User: How does a binder grip a site where greasy side chains lie among charged ones, many of them acidic? The target is the MTTase N-terminal domain of RimO, the ribosomal protein uS12 methylthiotransferase from Lachnoclostridium phytofermentans, and the binder is a 69-residue minibinder.

Target: MKIFFISLGCDKNLVDSEVMLGLIRDRGFELTNDESEADIIVVNTCCFIHDAKEESINTILEMAEYKKSGSLKGLIVTGCLAQRYKEDILAEIPEVDALLGTTSYDAITEVIDKVLG

Starting binder: GEREIRELLKKIAAAAEKGDLNYEKYSKELKRLGFLQKYSDEQFSIYLRALIRYYYARKEIEEAEKLNQ

Co-folded model of the target and the binder:
Amino acid sequence: MKIFFISLGCDKNLVDSEVMLGLIRDRGFELTNDESEADIIVVNTCCFIHDAKEESINTILEMAEYKKSGSLKGLIVTGCLAQRYKEDILAEIPEVDALLGTTSYDAITEVIDKVLG
Amino acid sequence: GEREIRELLKKIAAAAEKGDLNYEKYSKELKRLGFLQKYSDEQFSIYLRALIRYYYARKEIEEAEKLNQ
Repeated sequence: MKIFFISLGCDKNLVDSEVMLGLIRDRGFELTNDESEADIIVVNTCCFIHDAKEESINTILEMAEYKKSGSLKGLIVTGCLAQRYKEDILAEIPEVDALLGTTSYDAITEVIDKVLG
Repeated sequence: GEREIRELLKKIAAAAEKGDLNYEKYSKELKRLGFLQKYSDEQFSIYLRALIRYYYARKEIEEAEKLNQ
């Protein structure tokens, strides 16, 4: 089971990403730096920097292409964009399987397990 | 101003539905007016939905153009 993790934006987001990466690794998942071989992609979004929100959405859309090709089992969106615009993301990007807000990072492995079934 | 941003959001939403390249012009003008630095959640939701719909509309148009080549 291979996870591709994308950390967007700022230093705060990097710290949160390191927490989630630690939990993922402790759960026994393998990390990959090749999104084409990933079973799960996690996109940790940023909305603290100008243009970061648009970049976050474009990244989600690019990763969603792997769901269309059939290689990807799950797409998870985390971070402040996920927190603030959950309903819009779920309604407009059906490839997104789950969202985690900024207060729920400790649930990342539970969410991955649920998406995998 | 705010009235200009409101009118551009209407135009960008309409252009996005069709994959109309005028979307690019309207998006650029929104950014010039400082939209990304100061907006309500409602305004950004409108922009966000338009951005996503434009993405899918453009992909569909581009795929159709490839098949006709």

Expert: It has to cover nonpolar surface while giving the nearby charges partners or access to water. This binder mainly uses its third helix and the preceding loop. All structures and binding changes here are computed, not measured.

User: Each round alters the current lead, initially the starting binder. Does K59H outperform it?

Expert: No, it is predicted to underperform. The binder's Lys59 forms a salt bridge with the target's Glu65. Histidine, shorter and mostly neutral, only grazes that glutamate and Lys68.

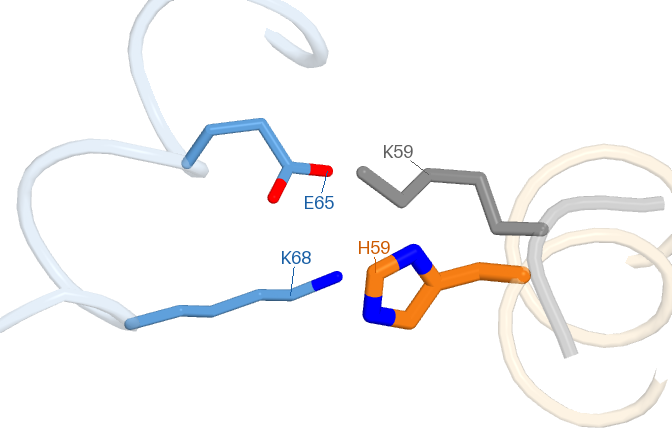
K59H beside Glu65 and Lys68, with the old side chain gray, the new one orange and target residues blue. Only one of the repeated predictions is pictured each time, with dashes for its possible hydrogen bonds; the description keeps to bonds found in a majority of the models.

User: What would you anticipate from K31Q?

Expert: Essentially no change in predicted binding. The second helix loses its salt bridge to the target's Glu54, and packing shifts elsewhere. That bridge appears dispensable, and Lys31 stays.

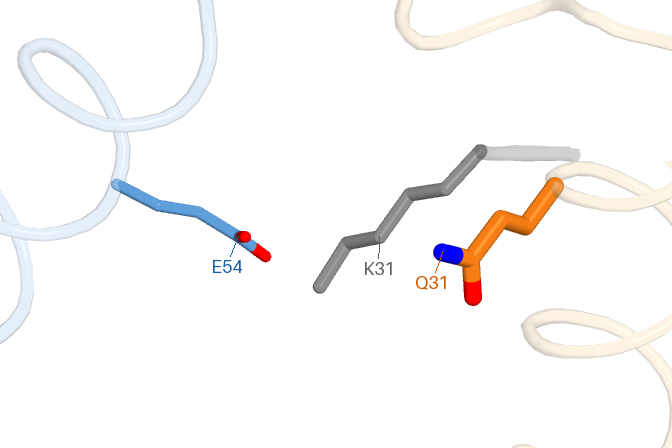
K31Q with the target's Glu54.

User: Does Q37E sacrifice binding strength?

Expert: No, modelled strength is preserved. The binder's loop residue Gln37 rests against the target's His50, which glutamate hardly reaches, so that packing seems to count for little. The lead is unchanged.

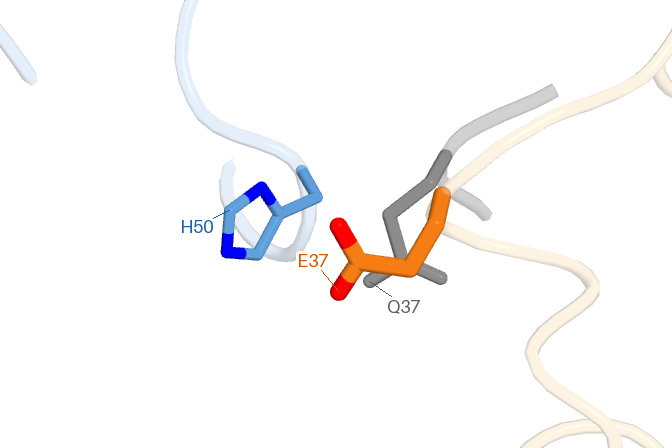
Q37E with the target's His50.

User: What does L51R do to binding?

Expert: Decline, by prediction. On the binder's third helix, Leu51 packs against the target's Glu54 and Ile57. Arginine hydrogen-bonds to Asn58 instead, probably poor compensation for putting charge beside a nonpolar patch.

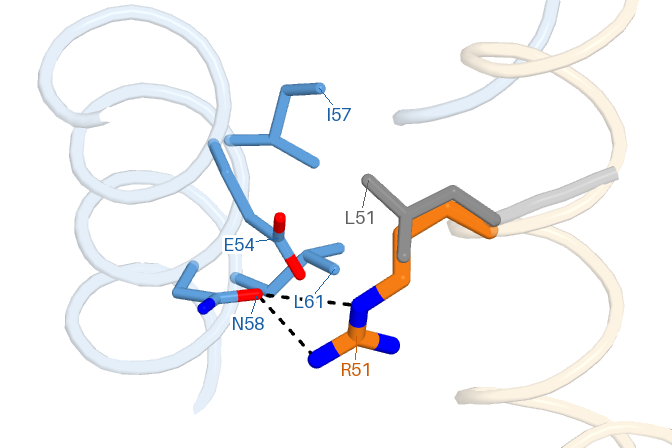
L51R among the target's Glu54, Ile57, Asn58 and Leu61.

User: Would swapping to S27V plus Y39L improve our hit?

Expert: Yes, a predicted improvement, and both carry forward. Position 27, in the second helix, has no lasting target contact before or after. In the loop, Tyr39 packs and hydrogen-bonds with the target's Lys53, whereas Leu39 makes a backbone hydrogen bond with its His50. The binder's Phe44 also gains packing on that histidine. Neither substitution can be credited alone.

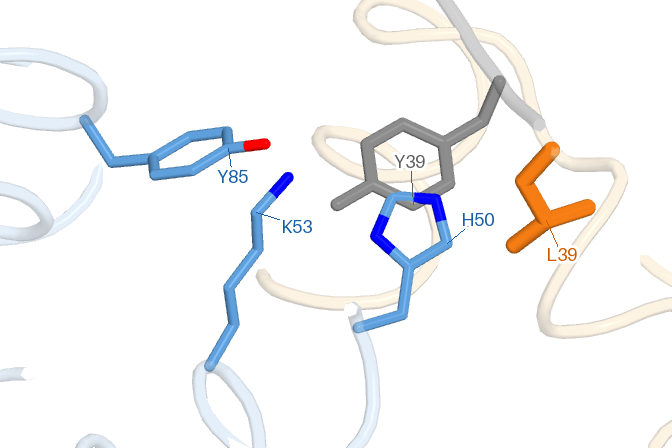
Y39L with the target's His50, Lys53 and Tyr85.

User: Does Y55R outperform the current lead?

Expert: No, they are expected to perform alike, so Tyr55 stays on the third helix. Arginine trades hydrogen bonds with the target's Glu65 and Leu61 backbone for one with Asn58. Both side chains pack on Leu61, which may be what matters.

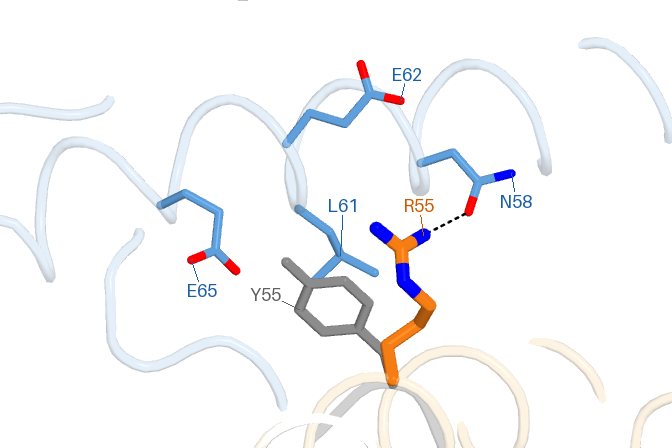
Y55R near the target's Asn58, Leu61, Glu62 and Glu65.

User: What would you expect from L48M?

Expert: An improvement in computed binding, making this the current lead. Methionine keeps leucine's packing on the target's Ile57 and Tyr85 and adds Asp88, while the binder's Phe44 now reaches Ile57. A longer, flexible side chain plausibly fits this stretch of the third helix better.

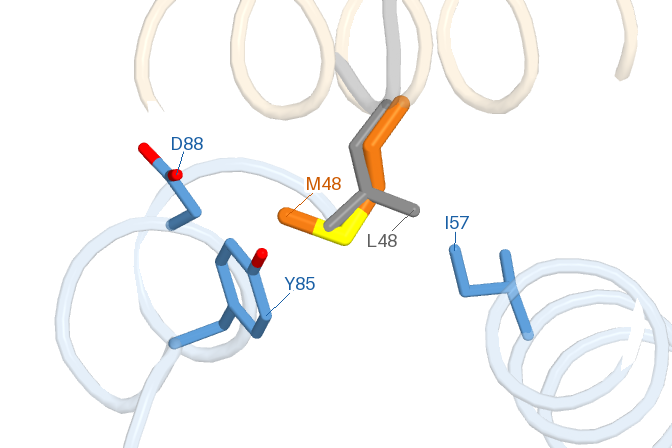
L48M with the target's Ile57, Tyr85 and Asp88.

User: Does F44L with L51K sacrifice strength?

Expert: Yes, a great deal in the prediction. The binder's Phe44 spans the target's His50, Lys53, Ile57 and Tyr85, but leucine keeps only the first two. Lys51 adds a salt bridge to the target's Glu54, a hydrogen bond to Asn58 and packing on Ile57, yet these do not rescue the pair. Either substitution could contribute to the loss.

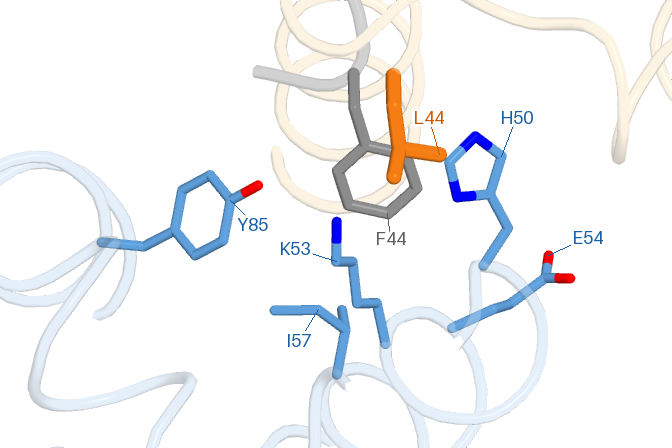
F44L amid the target's His50, Lys53, Glu54, Ile57 and Tyr85.

User: How would you sum up Q37W?

Expert: A predicted decline. In the current lead, Gln37 hydrogen-bonds to the target's Asp51 and His50 backbone. Tryptophan loses both bonds and merely brushes His50, suggesting that bulk suits this loop position poorly.

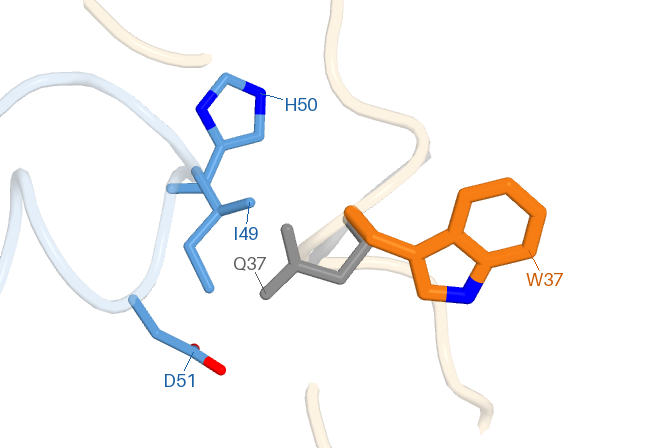
Q37W near the target's Ile49, His50 and Asp51.

User: Would switching to Y47W improve the hit?

Expert: No, it is a modelled setback. On the third helix, Tyr47 both packs against and hydrogen-bonds to the target's Glu54. Tryptophan keeps only the packing, so the hydroxyl probably matters.

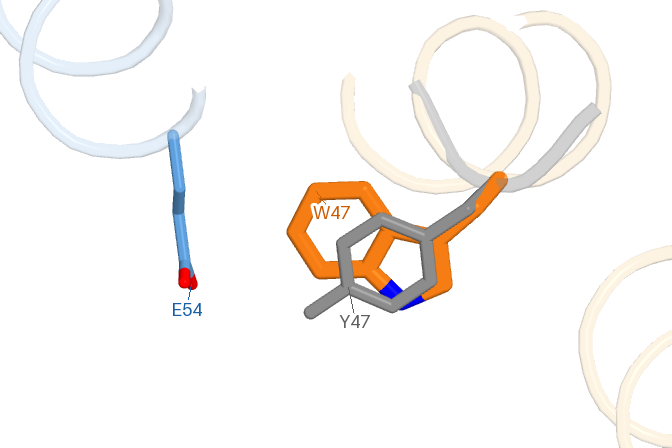
Y47W with the target's Glu54.

User: Does Q37H with Y56L beat the current lead?

Expert: No, it is predicted to underperform. Histidine gives up the binder's Gln37 hydrogen bonds. On the third helix, Tyr56 packs on the target's Leu61, Ile93 and Glu95 and hydrogen-bonds to the last, while leucine only skims Lys68 and Glu92. Both positions lose contacts, so the blame cannot be divided.

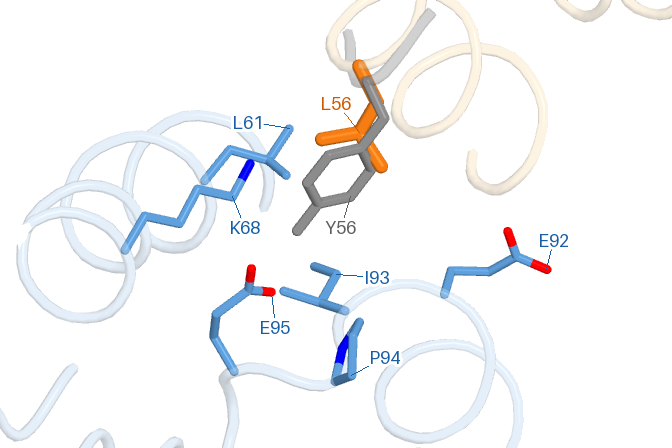
Y56L near the target's Leu61, Lys68, Glu92, Ile93 and Glu95.

User: What do you anticipate for F44H?

Expert: A large decline in predicted binding. The smaller, more polar ring scarcely meets the target's His50, Lys53 and Tyr85, and misses Ile57. The binder's Gln37 and Leu39 also lose hydrogen bonds, suggesting that phenylalanine helps seat the loop.

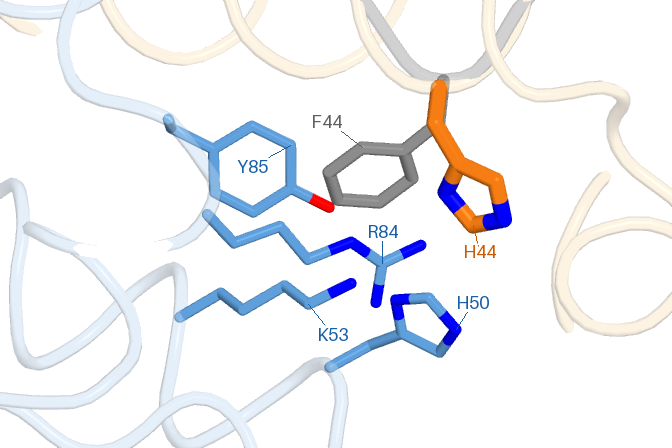
F44H with the target's His50, Lys53, Arg84 and Tyr85, the old binder overlaid on the new pose.

User: Does R49S cost binding strength?

Expert: Yes, in the model it does. From the third helix, Arg49 lies against the target's Asp88 and Glu92 and forms a salt bridge with Asp88. Serine offers only a hydrogen bond to Glu92, so this acidic patch seems to want reach and positive charge.

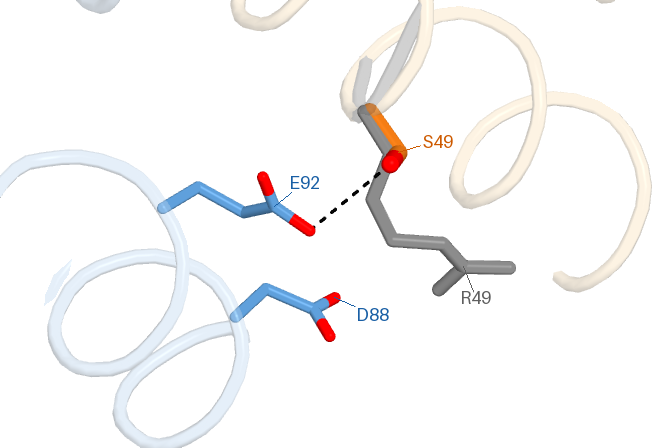
R49S with the target's Asp88 and Glu92.

User: A verdict on L36F?

Expert: Improvement, as predicted, and it becomes the current lead. The loop's Leu36 touches only the target's His50, while phenylalanine also covers Asp51 and Glu54. The broader packing apparently outweighs a lost hydrogen bond from the binder's Gln37 to the His50 backbone.

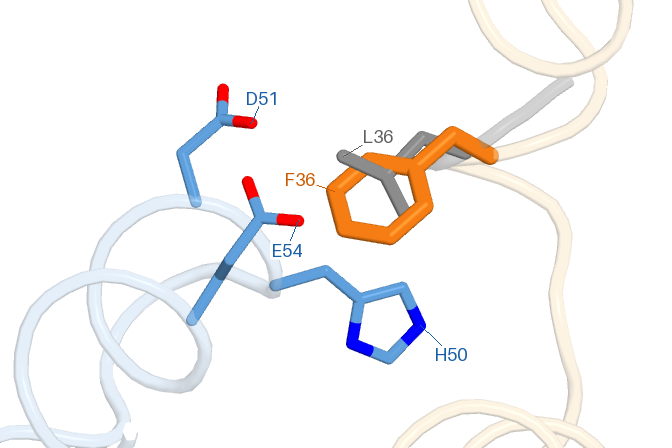
L36F with the target's His50, Asp51 and Glu54.

User: Would adopting F44Y improve the hit?

Expert: No, it is an expected setback. Tyrosine adds hydrogen bonding to the target's backbone at His50 and Glu54 but loses Ile57, and the binder's Phe36 and Met48 lose some packing too. This position seems to prefer a large, wholly nonpolar ring.

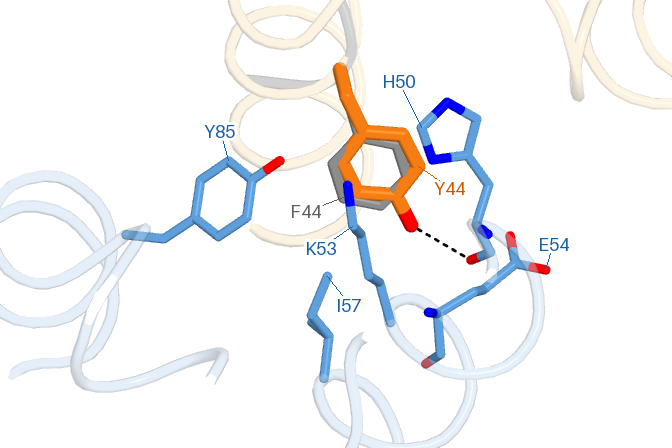
F44Y amid the target's His50, Lys53, Glu54, Ile57 and Tyr85.

User: Does D41W outperform the current lead?

Expert: No, its predicted binding is weaker. Early in the third helix, Asp41 forms salt bridges with the target's Lys53 and Arg84. Tryptophan packs on Tyr85 and hydrogen-bonds to the Arg84 backbone, which probably cannot replace that charge pairing.

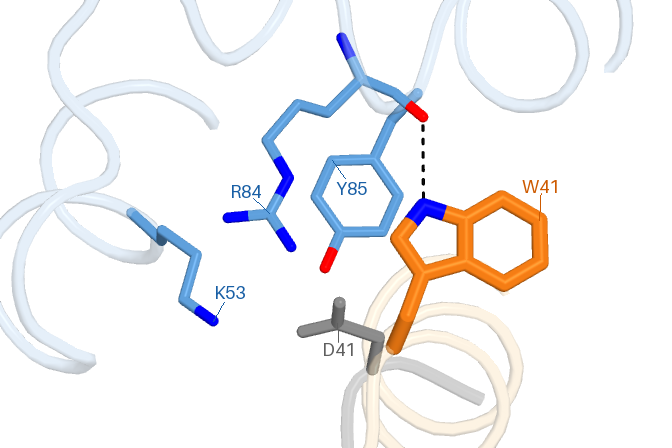
D41W with the target's Lys53, Arg84 and Tyr85.

User: What would you expect from F36N?

Expert: A decline in computed binding. Asparagine exchanges the ring's packing on the target's His50, Asp51 and Glu54 for a hydrogen bond to Asp51. As with leucine, covering less surface appears less favorable.

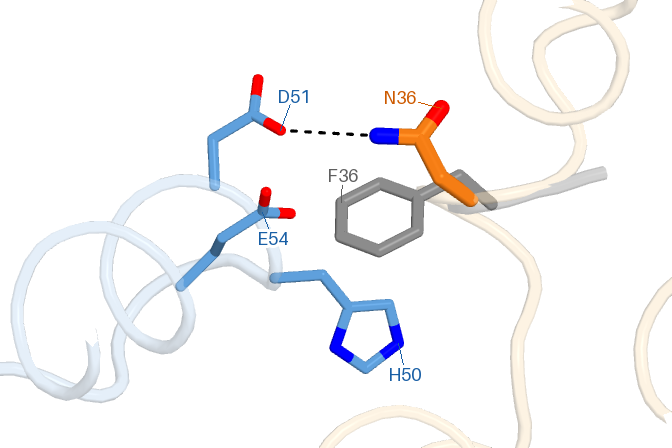
F36N with the target's His50, Asp51 and Glu54.

User: Which design is best overall?

Expert: The one carrying S27V, L36F, Y39L and L48M. It is predicted to bind far better than the starting binder, with a confidently modelled interface.

Final binder: GEREIRELLKKIAAAAEKGDLNYEKYVKELKRLGFFQKLSDEQFSIYMRALIRYYYARKEIEEAEKLNQ

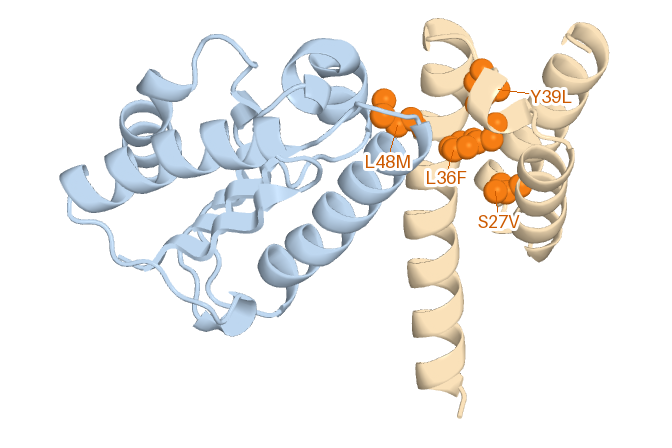
The final complex, with the target pale blue, the binder pale orange and side chains that differ from the start as orange spheres.

User: So what does this target want from a binder?

Expert: The predictions favor a nonpolar core with matched polar partners around it. On the binder, that means Phe44 and flexible Met48 over the target's Ile57 and Tyr85, Phe36 across its His50, Asp51 and Glu54, and leucine at 51. The binder's Ile52 and Tyr56 cover the region around the target's Leu61, though neither is varied alone.

Around that core, they favor an acid at binder position 41 facing Lys53 and Arg84, long positive side chains at 49 and 59 facing Asp88 and Glu65, and Tyr47's hydroxyl for Glu54. Binder positions 31 and 55 tolerate some change. The things to avoid are a smaller or more polar side chain at 36 or 44, positive charge at 51, tryptophan at 37, 41 or 47, and trading broad packing for a stray hydrogen bond.